# Interface mutations in a nanobody against Ubiquitin-related modifier 1 homolog

The starting design is a nanobody (VHH) that sits across the strands and neighbouring loops of its target, Ubiquitin-related modifier 1 homolog. All structures and changes in binding described here come from computation, not measurement.

Target sequence: MGSKETPDLKIILEFGAGAELLFGNIKKRQLSLNGAQKWTIAELLKWMHANILTERAELFIQGDTVRPGILVLINDTDWELLGELEYELQPNDNVLFISTLHGG

Starting design: QVKLEESGGGLVQAGRSLRLSCAASEHISSLFIMGWFRQAPGKERESVAVIRSKNGSTSYADSVKGRFTISRDNAKKTLYLQMNSLKPEDTAVYYCAAIERGYDYIISWGQGTQVTVSS

Structure prediction before any mutation:
Amino acid sequence: MGSKETPDLKIILEFGAGAELLFGNIKKRQLSLNGAQKWTIAELLKWMHANILTERAELFIQGDTVRPGILVLINDTDWELLGELEYELQPNDNVLFISTLHGG
Amino acid sequence: QVKLEESGGGLVQAGRSLRLSCAASEHISSLFIMGWFRQAPGKERESVAVIRSKNGSTSYADSVKGRFTISRDNAKKTLYLQMNSLKPEDTAVYYCAAIERGYDYIISWGQGTQVTVSS
Repeated sequence: MGSKETPDLKIILEFGAGAELLFGNIKKRQLSLNGAQKWTIAELLKWMHANILTERAELFIQGDTVRPGILVLINDTDWELLGELEYELQPNDNVLFISTLHGG
Repeated sequence: QVKLEESGGGLVQAGRSLRLSCAASEHISSLFIMGWFRQAPGKERESVAVIRSKNGSTSYADSVKGRFTISRDNAKKTLYLQMNSLKPEDTAVYYCAAIERGYDYIISWGQGTQVTVSS
């Protein structure tokens, strides 16, 4: 009856202004994450790095967070207003990553 | 791509108010999101307030809640930040930003306006 009875956590990832280039040019994708696990943005970034980041990881990730110049919006709100890495994902959240640095 | 121009910064005493303006080159009702950010000396730029075009809903950093109000005037293509009860900690360059959503997402930044709050 444990984790297999918990529905997956479904969220939407979006990428813009060139960030999609680091993810196979896919601008929008739905994820189904293990619902028995707590998912913060920190855990999402680790998952993305391991599972969908296709090239040039240094242009997206710096240490345990996004590279400076990546804007992160959760449901149209800057993640800095919601707790950044510690924000706990909710069903149907939209997480948008936008590159603000041209050429990089 | 929208062009943004901030104004209204200056030197003010703690406890006083300032109102920042951000003139946009496009109708702001067609922009996806607008917001105010700030960068203090030696610190990274941080989000201050956001307003969503869809429903006008707003979000604020904890450090400014109850003191700052983001608003817009669609007819004037202008975004505002009313800053009340200013503190020295609010000293920063304030930037207006807009996100357009069309074929792709595009973020635009203004040049910034300095706000200095003296004790």

Residues are numbered sequentially along each chain, not by an antibody scheme. The binder's CDR3 lays Ile99, Tyr105 and Ile107 over a hydrophobic strand surface that includes target Leu71, Leu96 and Ile98. Binder Phe32 and Ile33 in CDR1 and Arg52 in CDR2 gather around Asp76 in a target loop. Binder Phe37, Ser47 and Val50 between them cover target Asp78, Glu80 and Leu81. The starting design serves as the current lead until another improves on it.

1. The mutation p.Ser59Tyr is predicted to weaken binding relative to the starting design. Binder Ser59, in CDR2, only grazes target Thr77 and Leu81. A large ring may not fit at this edge, but the variant cannot be placed reliably on the target, so its contacts are unknown.

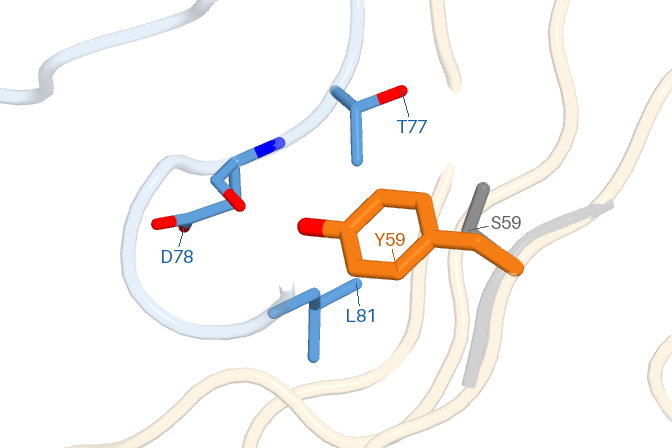
The p.Ser59Tyr variant is laid onto the earlier pose, with the old side chain gray, the new one orange, and target Thr77, Asp78 and Leu81 blue. Throughout, dashed lines are the polar contacts of just the one model drawn; the text goes by what most predictions agree on, which may be fewer bonds.

2. Together, p.Phe32Leu and p.Tyr105His are predicted to weaken binding greatly. In the current lead, binder Phe32 rests against target Asp76, while binder Tyr105 hydrogen-bonds to target Glu14, pairs backbones with Ala17 and lies against Gly16, Leu96 and Ile98. Both replacements are smaller and may cover less surface, but no dependable pose emerges and their effects cannot be separated.

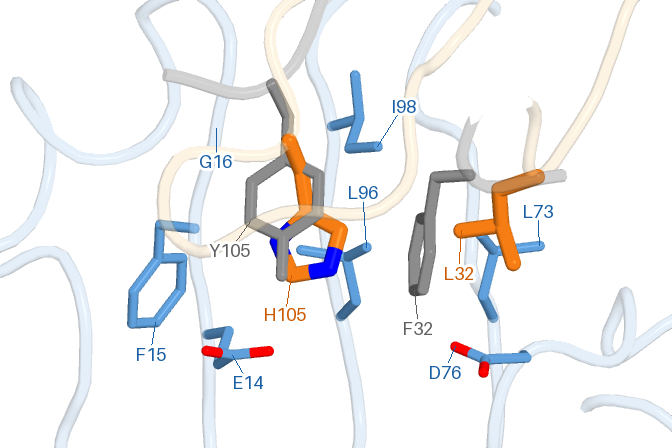
The mutations p.Phe32Leu and p.Tyr105His are shown with target residues including Glu14, Asp76, Leu96 and Ile98.

3. Predicted binding weakens with p.Ile99Val. Binder Ile99, in CDR3, contacts Ile98 on a target strand. Valine is one carbon smaller and may reach this hydrophobic surface less well, although the variant's placement is too uncertain to confirm that.

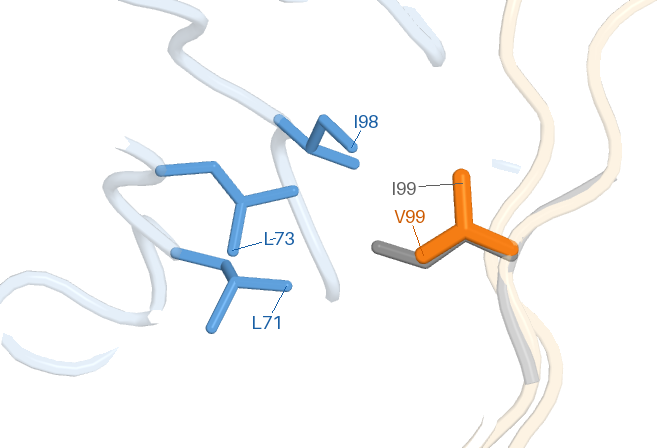
The p.Ile99Val site appears beside target Leu71, Leu73 and Ile98.

4. On its own, p.Tyr105Gln is predicted to weaken binding sharply. Glutamine can still form hydrogen bonds, but lacks the ring that binder Tyr105 sets against target Leu96 and Ile98. The new contacts are unresolved, so a need for that broad aromatic surface is an inference.

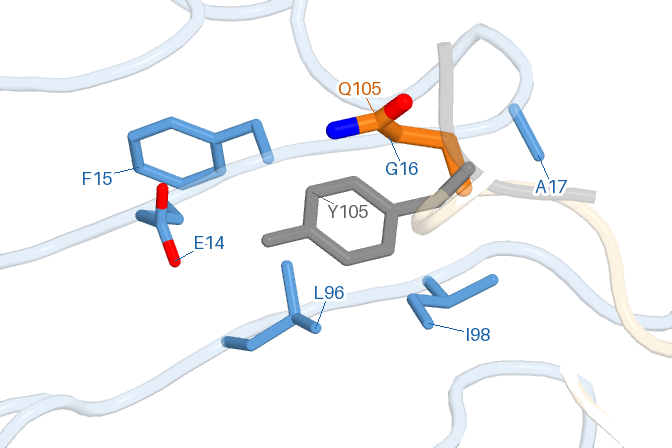
Target Glu14, Ala17, Leu96 and Ile98 are among the residues drawn around p.Tyr105Gln.

5. The mutation p.Phe32Tyr is predicted to strengthen binding greatly. Binder Tyr32 keeps the contact that phenylalanine makes with target Asp76 and adds a hydrogen bond to it. A hydroxyl is a good donor for a carboxylate, and gaining one without losing the ring probably explains the improvement. This design becomes the current lead.

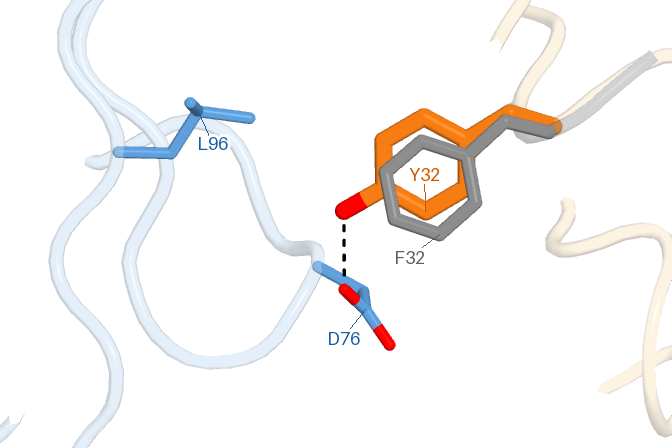
The p.Phe32Tyr site is shown with target Asp76 and Leu96.

6. With p.Ile107His, binding is predicted to weaken markedly against the current lead. Binder Ile107, in CDR3, sits against target Leu71 and Thr100. A polar imidazole plausibly suits this largely nonpolar spot less well than a branched aliphatic chain, though the variant has no reliable pose.

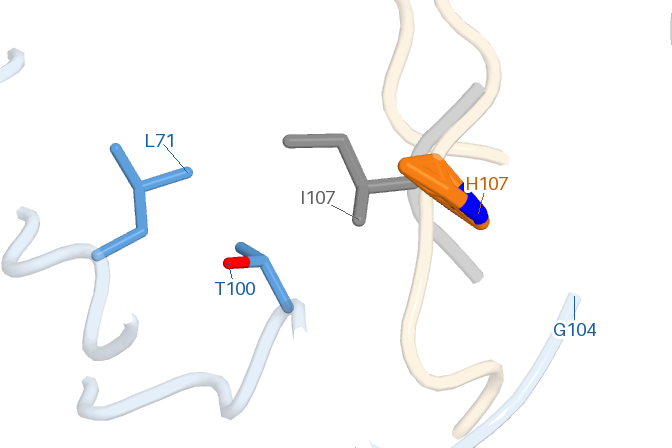
The p.Ile107His variant is overlaid on the earlier pose near target Leu71, Thr100 and Gly104.

7. Combining p.Tyr32Phe with p.Asn55Asp leaves predicted binding about unchanged. Binder Phe32 still touches target Asp76 but loses the hydrogen bond, and CDR2 position 55 has no persistent target contact as either residue. Given design 5, the reversion should be costly, so Asp55 may compensate in a way the contacts do not reveal. Neither mutation is carried forward here.

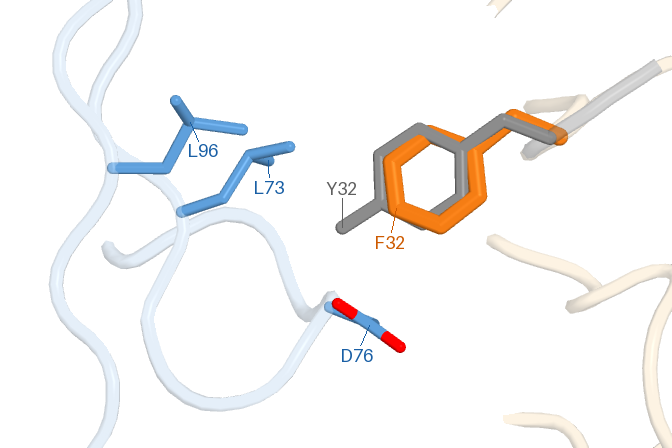
The p.Tyr32Phe site appears with target Leu73, Asp76 and Leu96.

8. The mutation p.Ser57Leu is predicted to weaken binding substantially. Neither serine nor leucine at this binder CDR2 position makes lasting contact with the target, so the contacts leave the loss unexplained.

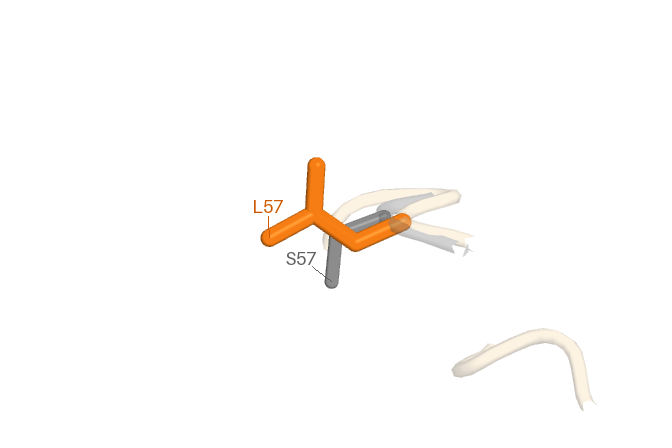
The p.Ser57Leu site is shown with no target residue near enough to draw.

9. Binding is predicted to weaken with p.Ile33Leu. Binder Ile33 leans on target Asp76, whereas Leu33 meets target Leu73 instead. The two side chains differ only in branching, which suggests that shape beside the Asp76 loop matters more than gaining a hydrophobic partner.

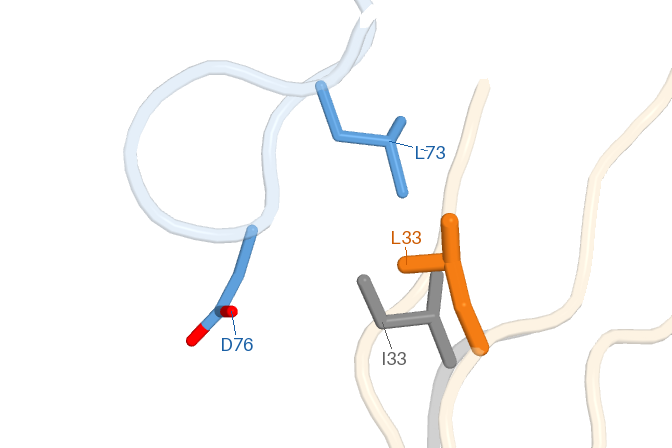
Target Leu73 and Asp76 are drawn beside p.Ile33Leu.

10. The pair p.Ile33Leu and p.Tyr105Asn is predicted to weaken binding greatly. Binder Leu33 leaves target Asp76 and only brushes Leu73. Binder Asn105 retains the hydrogen bond to target Glu14 and the Leu96 contact, and adds bonds to the backbone of Phe15 and Ala17, but loses Ile98. Elsewhere, binder Arg101 gains a salt bridge to target Glu14 and contact with Leu96, and binder Glu44 reaches target Pro68, while binder Ser47 and Val50 lose target Leu81. The added polar bonds apparently cannot offset the lost packing, though Asn105 is not tested alone.

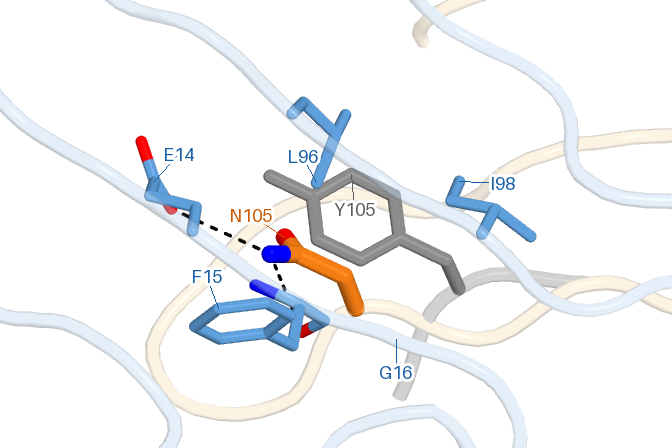
The p.Tyr105Asn site is shown with target Glu14, Phe15, Gly16, Leu96 and Ile98.

11. Introducing p.Tyr32Ile with p.Asp104Glu is predicted to weaken binding severely. Isoleucine cannot reproduce the hydrogen bond from binder Tyr32 to target Asp76. Binder Asp104, in CDR3, bonds to the backbone of target Ala17 near the like-charged Glu20, and glutamate keeps that charge on a longer arm. The variant's pose is uncertain, and either mutation could be responsible.

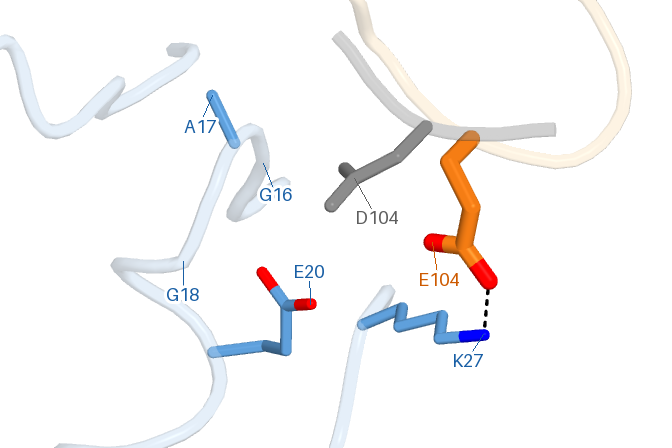
The p.Asp104Glu site appears with target Gly16, Ala17, Gly18, Glu20 and Lys27.

12. For p.Tyr32Arg, the prediction is much weaker binding. Binder Arg32 forms salt bridges with target Glu14 and Asp76 in place of tyrosine's packing and hydrogen bond at Asp76. Binder Asp104 now bonds to target Ala17 through its own backbone and is no longer close to Glu20. Even beside acidic residues, complementary charge seems a poor substitute for the ring.

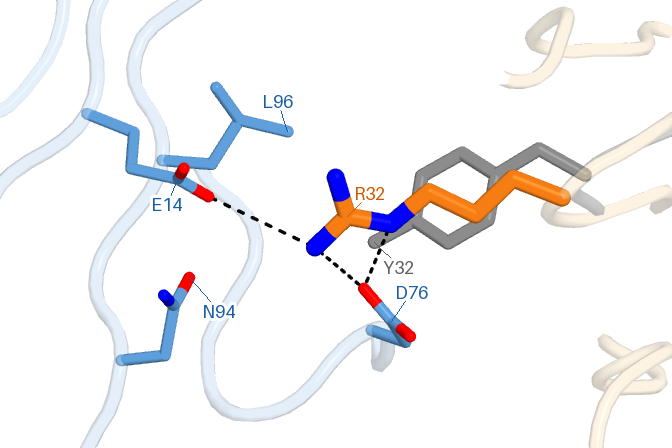
Target Glu14, Asp76, Asn94 and Leu96 are shown around p.Tyr32Arg.

13. The mutation p.Tyr32His is predicted to weaken binding. Like tyrosine, binder His32 touches and hydrogen-bonds to target Asp76, and binder Tyr105 gains packing against target Glu14. These contacts do not explain the loss; the smaller, more polar ring may fill the site less well.

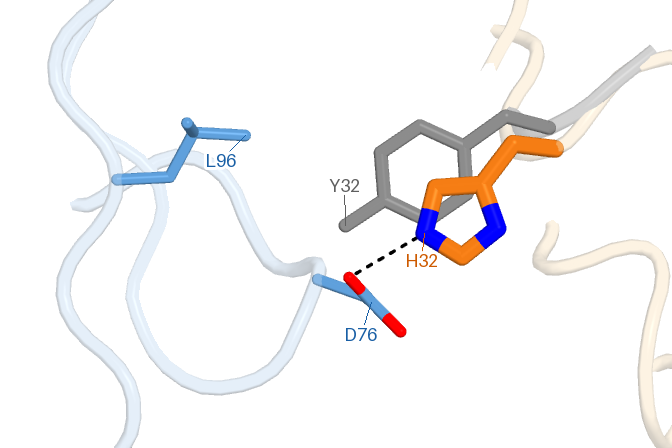
The p.Tyr32His site is drawn with target Asp76 and Leu96.

14. With p.Ile33Lys, predicted binding weakens sharply. Binder Ile33 lies against target Asp76, so a positive charge might seem suitable, yet no trustworthy pose results. The position may depend on compact, branched packing that a long, flexible lysine cannot supply.

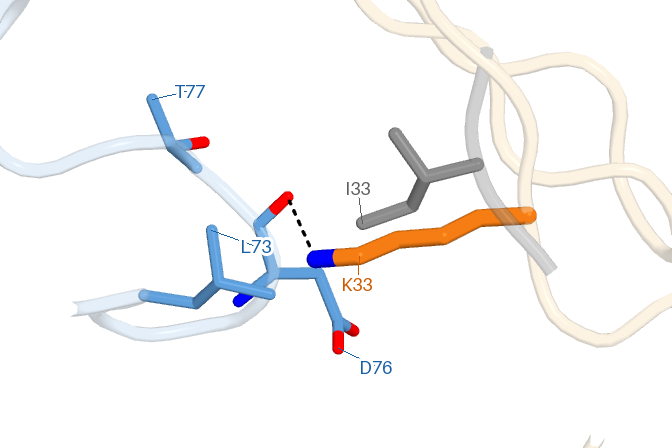
The p.Ile33Lys site appears beside target Leu73, Asp76 and Thr77.

15. The mutation p.Tyr32Val is predicted to weaken binding greatly. Binder Val32 still contacts target Asp76, without the hydrogen bond, and binder Tyr105 adds packing against target Glu14. The loss exceeds that with histidine, consistent with a preference for both a ring and a hydrogen-bond donor.

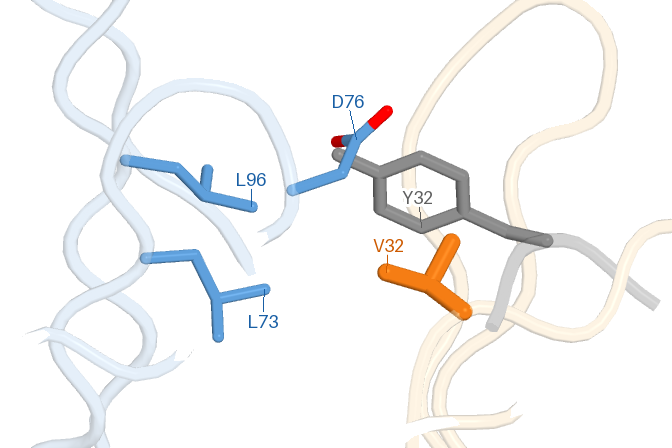
Target Leu73, Asp76 and Leu96 are drawn around p.Tyr32Val.

16. A design carrying p.Ile33Phe and p.Asp104Trp is predicted to bind far more weakly. Both mutations add bulk, one where binder Ile33 meets target Asp76 and the other where binder Asp104 bonds to the backbone of target Ala17. Crowding or loss of that bond could contribute, but the new arrangement is unresolved and neither mutation is isolated.

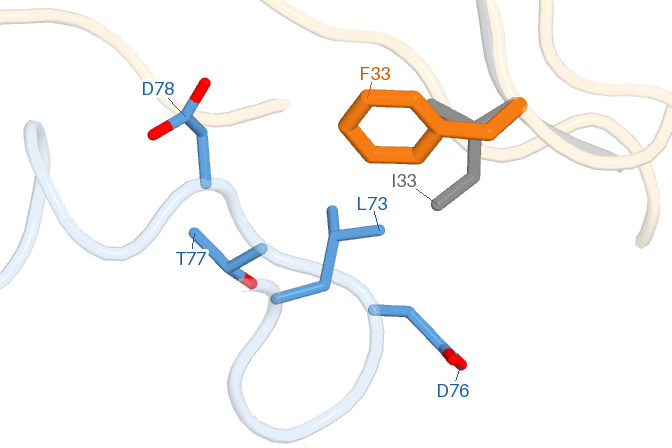
The variant with p.Ile33Phe is laid onto the earlier pose beside target Leu73, Asp76, Thr77 and Asp78.

17. Binding is predicted to weaken markedly with p.Val50Tyr. Binder Val50, in CDR2, touches target Leu81, whereas Tyr50 reaches target Leu71 and Asp78, hydrogen-bonding to the latter, and the pose shifts. Binder Tyr32, Ile33 and Phe37 gain target Leu96, Leu73 and Thr100, respectively. However, binder Ile33 loses target Asp76, and binder Ser47 loses target Asp78 and its backbone hydrogen bond to Glu80. The larger ring appears to win its contacts by displacing established ones.

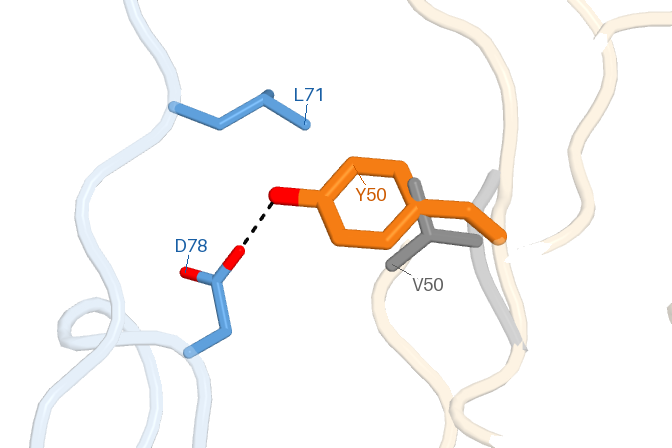
The p.Val50Tyr site is shown with target Leu71 and Asp78, with the old binder laid onto the new pose.

18. Together, p.Ser30Asn and p.Asn55Asp are predicted to strengthen binding. Neither binder position, 30 in CDR1 or 55 in CDR2, holds a stable target contact before or after, so the contacts offer no explanation. A contribution from Asp55 would fit design 7, but this comparison cannot divide the credit. Both mutations are retained in the current lead.

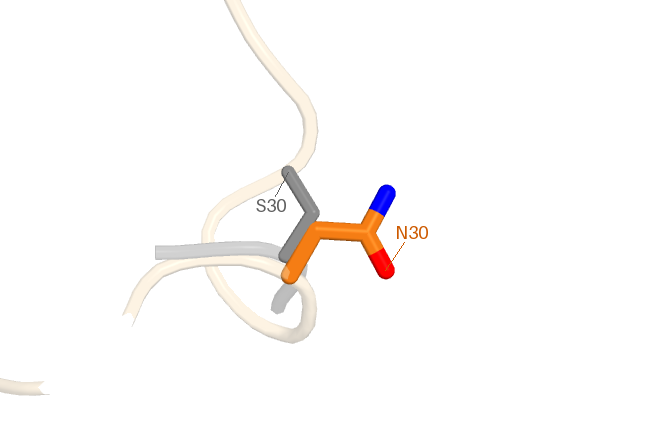
The p.Ser30Asn site is shown with no target residue within drawing range.

Design 18 is the best overall, carrying p.Ser30Asn, p.Phe32Tyr and p.Asn55Asp. It is predicted to bind far more strongly than the starting design, and its interface is modelled with moderate confidence.

Final design: QVKLEESGGGLVQAGRSLRLSCAASEHISNLYIMGWFRQAPGKERESVAVIRSKDGSTSYADSVKGRFTISRDNAKKTLYLQMNSLKPEDTAVYYCAAIERGYDYIISWGQGTQVTVSS

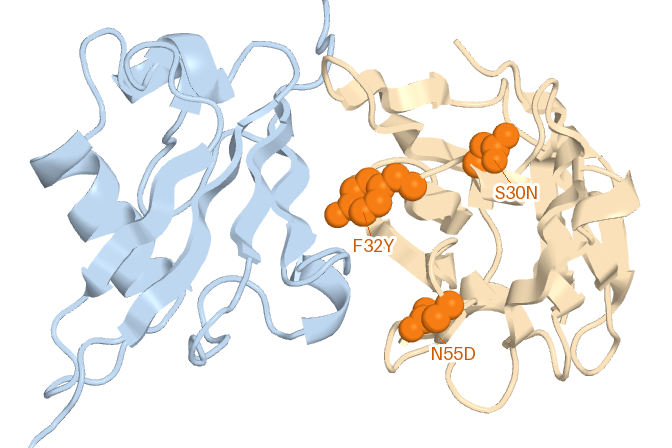
The whole final complex shows the target in pale blue and the binder in pale orange, with side chains that differ from the start as orange spheres.

Against this target, the predictions favor a close fit around the Asp76 loop. Tyrosine is preferred at binder position 32, where it offers both a ring and a hydrogen bond, alongside isoleucine at 33. Binder Arg52, which is never varied, adds hydrogen bonds to target Thr77 and the Asp76 backbone. On the target's strands, the predictions favor binder Ile99 and Ile107 over the hydrophobic Leu71, Leu73 and Ile98, and binder Tyr105 to cover target Leu96 and Ile98 while bonding to Glu14.

At the edges, the favored design keeps small binder residues, Ser47 and Val50, against target Leu81, and retains binder Asp104 at the backbone of target Ala17. The binder pair Asn30 and Asp55 is favored without evident contact. The predictions argue against bulky replacements at binder positions 50, 57 and 59, smaller or more polar side chains at the hydrophobic CDR3 contacts, and positive charges at 32 or 33, however acidic the nearby target surface looks.